# Mutating a minibinder against a Myroides marinus DUF4468 protein

The surface this binder covers centres on a target loop bearing two phenylalanines, beside a helix that presents lysine and tryptophan, with polar and aromatic strand residues nearby. It belongs to the DUF4468 domain-containing protein of Myroides marinus, which the 80-residue minibinder meets mainly through its second helix.

Target sequence: MRKLFTVIAIVASVGTTLAQNFKIKKGEIQIDKQSVAKIEKEKEGFKISSLDGTSSFVALATNLTPKGKVAPKYWLILTGDNGNIRESEYEGVGFSFSKEKWTVEALLKSGVGLIGGEGMNKEKVKQYFESSDRSVSDKWEKFIEEKLAEIEKESQLAIDQKLTIDGSGNIKKNGEKVGYYKKVTVNAQVPSYEYVVYNAKNSQIGSVFFYEAENLNNSNGGVSLEVGEEKNALYGIKFSFNKIVTDDLAKRMVYRLNAMGAFD

Starting binder: STEAEDNKKLEAMKKARQIYIDKAEKTDNRGDKAHYNFEAESINIMMQAIKFGDPLSDVGYSDADVEAVVAYLKRVEAAQ

Co-folded model of the target and the binder:
Amino acid sequence: MRKLFTVIAIVASVGTTLAQNFKIKKGEIQIDKQSVAKIEKEKEGFKISSLDGTSSFVALATNLTPKGKVAPKYWLILTGDNGNIRESEYEGVGFSFSKEKWTVEALLKSGVGLIGGEGMNKEKVKQYFESSDRSVSDKWEKFIEEKLAEIEKESQLAIDQKLTIDGSGNIKKNGEKVGYYKKVTVNAQVPSYEYVVYNAKNSQIGSVFFYEAENLNNSNGGVSLEVGEEKNALYGIKFSFNKIVTDDLAKRMVYRLNAMGAFD
Amino acid sequence: STEAEDNKKLEAMKKARQIYIDKAEKTDNRGDKAHYNFEAESINIMMQAIKFGDPLSDVGYSDADVEAVVAYLKRVEAAQ
């Protein structure tokens, strides 16, 4: 039974929002078949305008994905006619090939309330852009910088110690075996481990399992480390949804455990 | 669906996902890059649900989404 996965999926599909009731037709955003705003492409993002053209802003749904090593972070950059820039986070959005629909869904799920069923709220747009705020991008840039620094530090230590991982899951330092990992299960039963890591004395020192529905929707993974009574997780590390150890996942798992002294 | 049908879908979806990964790598447009990366992630989640026999609705997708991805690949291949 995939209880966490089922609960998250049920809540997501039943907890409908205004974002599920919009359509884009002939350059207009329609909510409940009523045109509420115009949309047109910009160099980056889309310009959202009142139907009478007197109020507008640019919406850019963007992310940071530092070369696949850290889980991507998504947010909105909103630029007013006066050039002031504000930012907002939003709840997860659905699949869509349309960049327009994807961007409008993000805007509606952000809750900033600049457009809605009654049209564009021109007074709120004016008030919203009275100042600038880049705090969301600052937060995610700092988070990613910190995570990349952690990964670099762990990787450099592994290089210095000549840590290698072979295709059979053997872990060696300078040619001497210090541990190994094994794949244990693929079925999502509780407990469900994908991989278990052992030291050279055959003691379990860590395990990796994929979080159920939440991890599938957020592309995050976890490592449960059992070093004494301490537990840890690989927050922000990108992982494979196919539940097969890849070079990247195995490397991140083993390098983290090595940096924690788990093979000593 | 059957294992053979699922494998055929998964192969098409893998190719479609790679196209989005490649597009994301090639563009400096922040909105396009974010959208392409989001598409690649969405396709991967659908693929994992199919591979493990999980209902697509449990991960927030539908059979129509999968069919749209397969159709996208067919359109791209027909244009080459």

All structures here come from models, and every effect on binding is computed from them rather than measured.

## Candidate 1: K51Q

Binder Lys51, in the second helix, makes no consistent contact with the target. What happens when it becomes a neutral glutamine?

Result: The candidate is predicted to bind far worse, and the starting design stays. The binder cannot be placed reliably, so contacts offer no explanation.

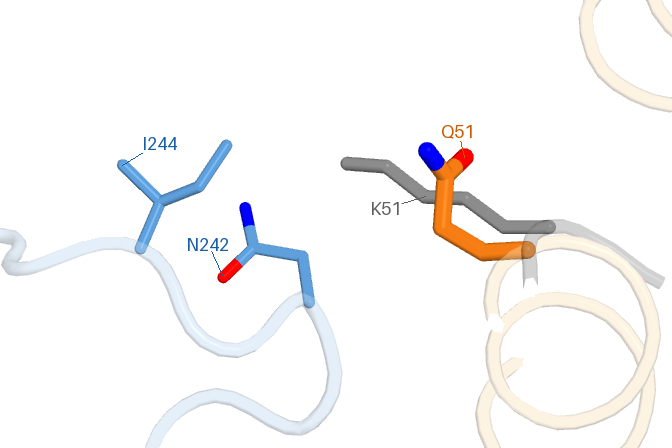
K51Q overlaid on the earlier pose, with the old side chain gray, the new one orange and target Asn242 and Ile244 blue. The close-ups each come from a single predicted structure, whose polar contacts are dashed; a bond that most other predictions lack is treated as absent in the text.

## Candidate 2: E39Q

Binder Glu39, midway along the second helix, rests against target Phe95. How does an uncharged amide of similar size compare?

Result: The predicted effect is positive, making this the best design so far. Gln39 keeps the Phe95 contact and adds a hydrogen bond to the backbone of target Ser96. That bond may help, as may removing a charge beside an aromatic loop.

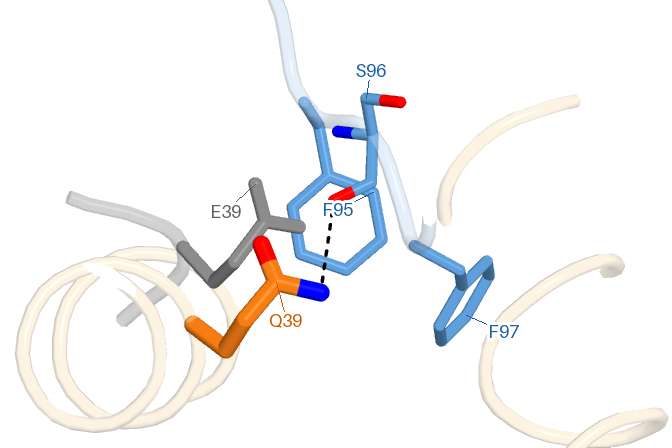
E39Q with target Phe95, Ser96 and Phe97.

## Candidate 3: I43M

One turn along, binder Ile43 also leans on target Phe95. What does an unbranched methionine do here?

Result: The modelled interaction gets weaker, so isoleucine stays. Met43 still reaches Phe95, but binder Tyr20 loses target Phe97 and binder Phe38 loses target Leu216. The stiffer isoleucine may better support the surrounding packing.

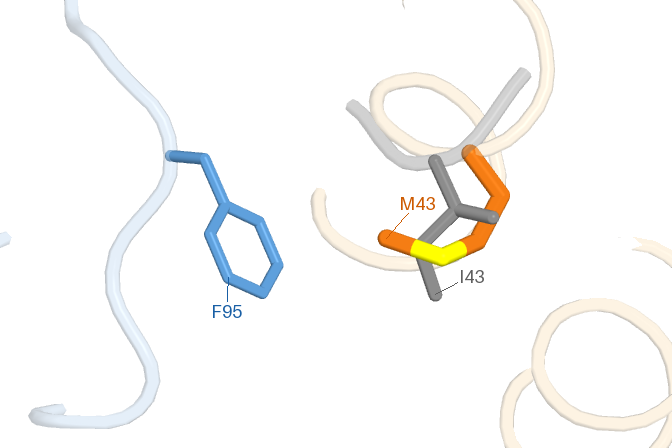
I43M beside target Phe95, with the old binder overlaid on the new pose.

## Candidate 4: H35F

Binder His35, in the second helix, hydrogen-bonds to the target's Ser96 backbone and contacts Phe97, Lys99 and Trp102. How does a nonpolar ring fare?

Result: Predicted binding is about the same, and histidine is retained. Phe35 gives up the hydrogen bond, keeps the other neighbours and adds target Ser98, so extra packing may offset the loss.

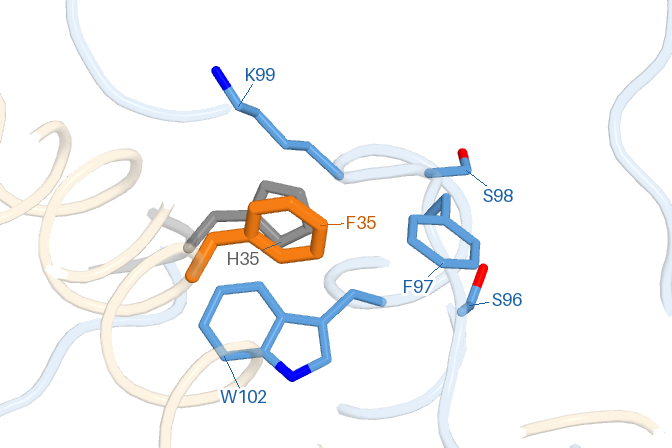
H35F among target Ser96, Phe97, Ser98, Lys99 and Trp102.

## Candidate 5: A34G/N37H

In the second helix, binder Ala34 nestles against target Thr62, Asn63 and Trp102, while binder Asn37 only grazes Asn63, Thr65 and Tyr74. What follows from shrinking the first and enlarging the second?

Result: The pair comes out far behind in the prediction and is dropped. The binder shifts and His37 meets Asn63, but Gly34 hardly reaches its neighbours. Glycine may leave a gap and loosen the helix, though neither mutation is tested alone.

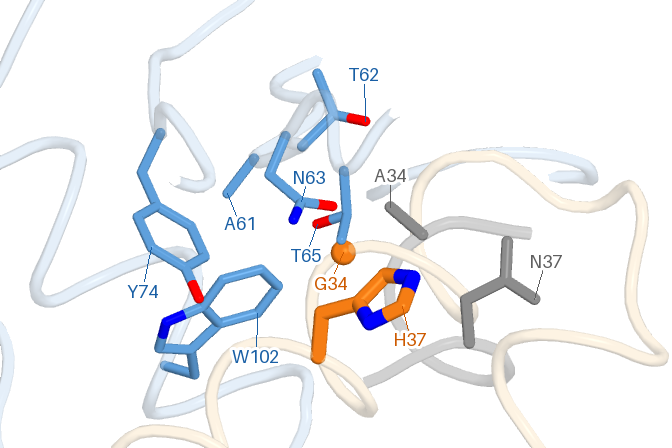
A34G/N37H with target Thr62, Asn63, Thr65, Tyr74 and Trp102.

## Candidate 6: R30F/Q39I

Binder Arg30, early in the second helix, forms a salt bridge with target Glu44, and binder Gln39 engages target Phe95 and Ser96. What if both become hydrophobic?

Result: The prediction is essentially level, and neither mutation is kept. In a shifted pose, Phe30 lies against target Glu44, Leu60 and Thr62, and Ile39 against Phe95 and Phe97. New packing plausibly balances the lost salt bridge and the hydrogen bonds lost to target Ser96 and Lys99.

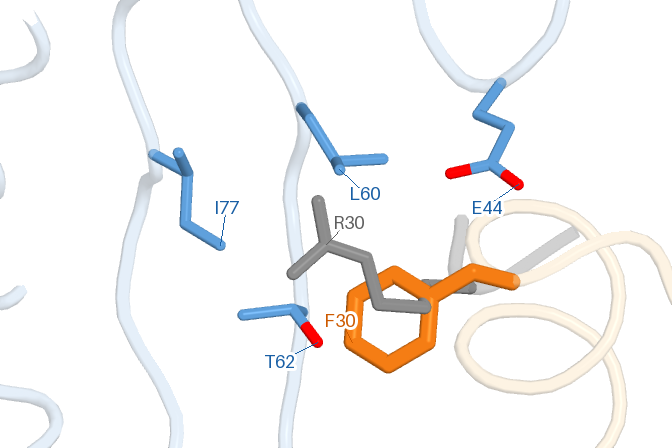
R30F with target Glu44, Leu60, Thr62 and Ile77.

## Candidate 7: H35W/V59L

Binder His35 sits among target Ser96, Phe97, Lys99 and Trp102, whereas Val59, in a binder loop, has no regular partner. What is the effect of enlarging both?

Result: Expected affinity changes little, so the best design so far stands. Trp35 trades the Ser96 hydrogen bond for contact with target Ser98, and Leu59 just brushes target Ala213. The binder moves, gaining some contacts while its Asp32 and Tyr36 lose packing against Lys99. Position 35 appears to tolerate different rings.

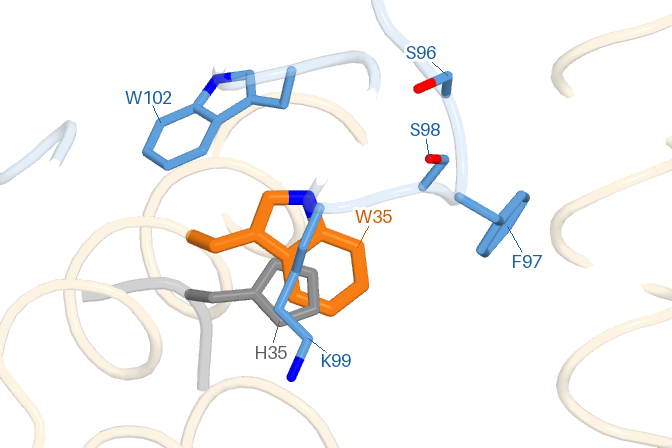
H35W among target Ser96, Phe97, Ser98, Lys99 and Trp102.

## Candidate 8: Y36P

Binder Tyr36, in the second helix, lies along target Lys99 and hydrogen-bonds to it. How does proline compare?

Result: This mutation is expected to reduce affinity sharply and is discarded. No dependable bound arrangement emerges. Proline lacks both the aromatic side chain and the backbone amide hydrogen, so it probably distorts the helix as well as removing the contact.

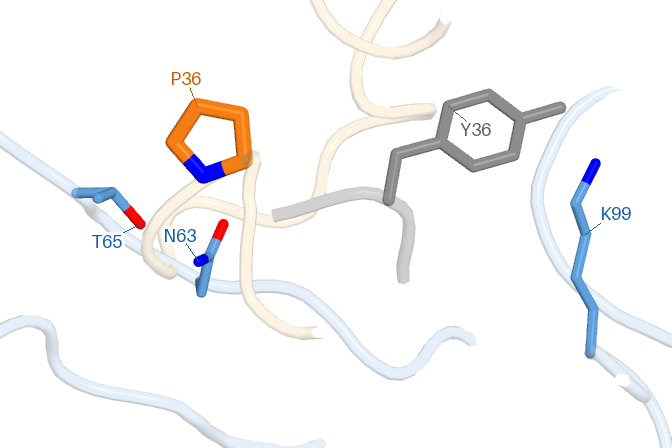
Y36P overlaid on the earlier pose, with target Asn63, Thr65 and Lys99.

## Candidate 9: Y36F

Phenylalanine keeps the ring that binder Tyr36 lays against target Lys99 but omits the hydroxyl. Does that matter?

Result: The candidate is predicted to bind worse, and tyrosine stays. The pose shifts, Phe36 has no lasting target contact, and binder Asp32 and Ile43 lose packing too. The hydroxyl may hold the ring against Lys99, although candidates 6 and 7 lose that bond without a net predicted cost.

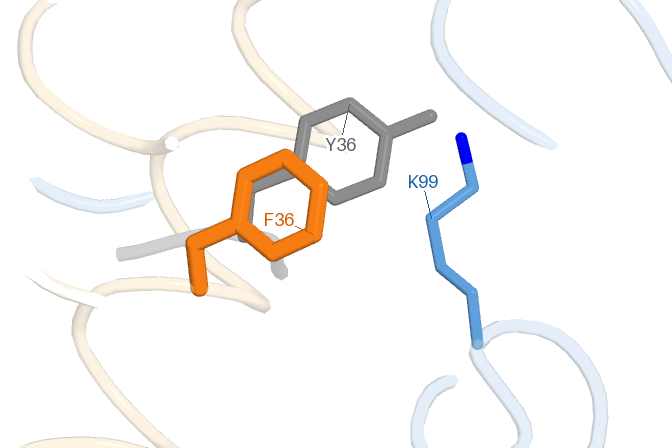
Y36F with target Lys99.

## Candidate 10: D54N

Asp54, in a binder loop, has no persistent target contact. What does removing its charge do?

Result: The predicted effect is neutral, and the mutation is left out. The pose shifts, but Asn54 only skims target Gln189, Val190 and Pro191, probably too lightly to matter.

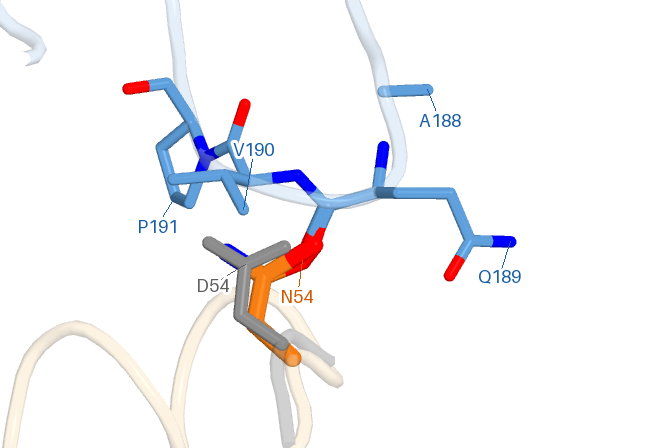
D54N near target Ala188, Gln189, Val190 and Pro191, with the old binder overlaid on the new pose.

## Candidate 11: G31Y

Binder Gly31, early in the second helix, lightly touches target Leu60, Ala61 and Trp102. What happens with a large aromatic side chain here?

Result: The modelled interaction gets much weaker, so glycine remains. The binder's placement becomes uncertain. A likely reason is that the helix passes too close to the target to fit tyrosine.

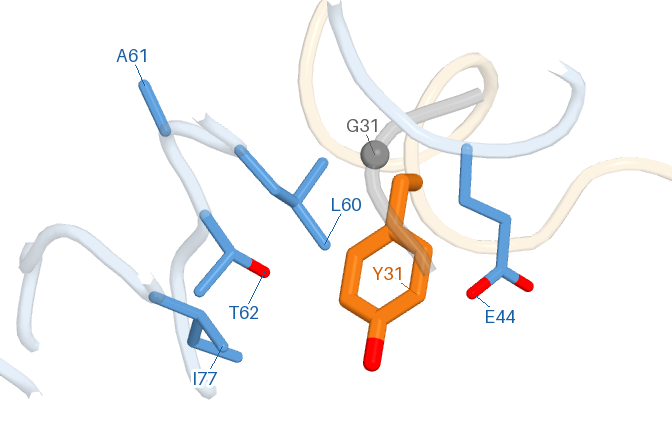
G31Y with target Glu44, Leu60, Ala61, Thr62 and Ile77.

## Candidate 12: N37D/K51Q

Binder Asn37 makes only glancing contact with target Asn63, Thr65 and Tyr74, and Lys51, further along the same helix, has no steady partner. How do aspartate and glutamine fare together?

Result: The pair comes out ahead in the prediction and joins E39Q in the best design so far. In a shifted pose, Asp37 hydrogen-bonds to Asn63, while Gln51 contacts target Val186 and hydrogen-bonds to Asn187. Binder Arg30 also no longer sits near the like charge of target Arg134. Since K51Q alone is strongly unfavorable in the prediction, Asp37 may promote a pose that gives Gln51 partners, but N37D is never tested alone.

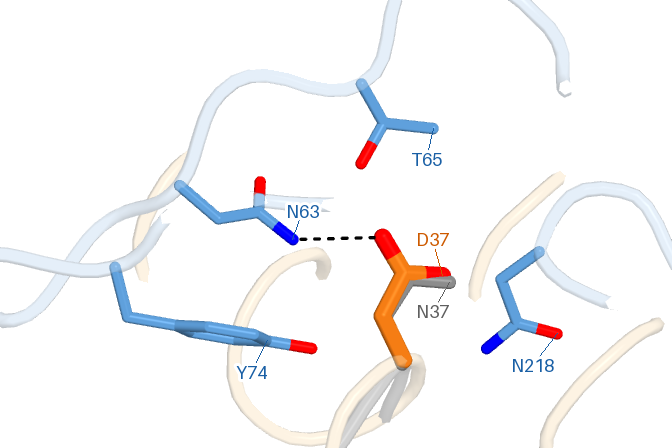
N37D with target Asn63, Thr65, Tyr74 and Asn218, the old binder overlaid on the new pose.

## Candidate 13: F38R/Q48R

In the second helix, binder Phe38 fits against target Tyr74, Val93, Gly94 and Trp102, and binder Gln48 against Phe209. What does arginine at both positions do?

Result: The predicted effect is strongly negative, and neither mutation is kept. The binder shifts, Arg38 retains only Trp102, and Arg48 has no stable contact. Charge probably suits these largely nonpolar patches poorly, though the two effects cannot be separated.

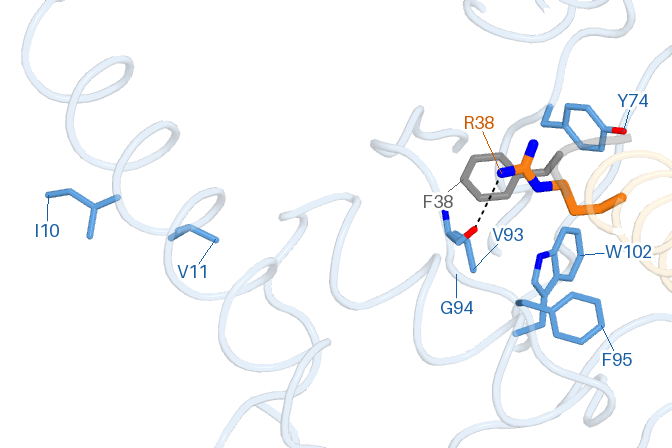
F38R with target Tyr74, Val93, Gly94, Phe95 and Trp102.

## Candidate 14: D32Y

Binder Asp32, early in the second helix, touches target Lys99 and forms a salt bridge with it. How does tyrosine compare?

Result: The candidate is predicted to bind far worse, so aspartate stays. No trustworthy pose is found; the lost charge pairing, the added bulk or both may be responsible.

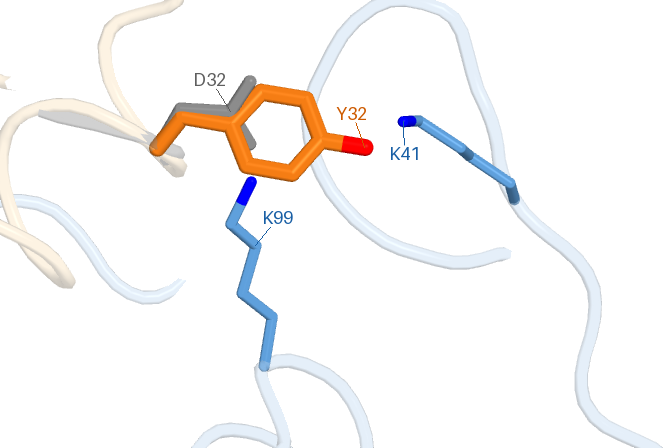
D32Y overlaid on the earlier pose, with target Lys41 and Lys99.

## The final design: N37D/E39Q/K51Q

Candidate 12 is the best overall and is predicted to bind far better than the starting design.

Final binder: STEAEDNKKLEAMKKARQIYIDKAEKTDNRGDKAHYDFQAESINIMMQAIQFGDPLSDVGYSDADVEAVVAYLKRVEAAQ

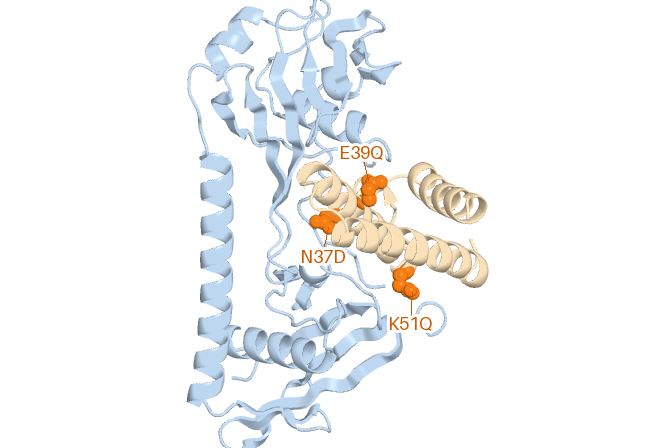
The final complex, with the target pale blue, the binder pale orange and the side chains changed by N37D/E39Q/K51Q as orange spheres.

## What this target wants from a binder

The predictions favor an intact second helix with small residues at binder positions 31 and 34, a ring at 35 and phenylalanine at 38, all near target Trp102. Beside target Phe95, they favor an uncharged residue at 39 and isoleucine over methionine at 43. Binder Met46, Tyr61 and Val69 also cover Phe95, and Tyr20 and Tyr72 cover target Phe97, though these positions are untested.

Around this core, the predictions favor polar partners: binder Asp32 and Tyr36 for target Lys99, and binder Asp37 together with Gln51 for target Asn63 and Asn187. They disfavor tyrosine at 31 or 32, proline or phenylalanine at 36, K51Q alone, and the pairs A34G/N37H and F38R/Q48R.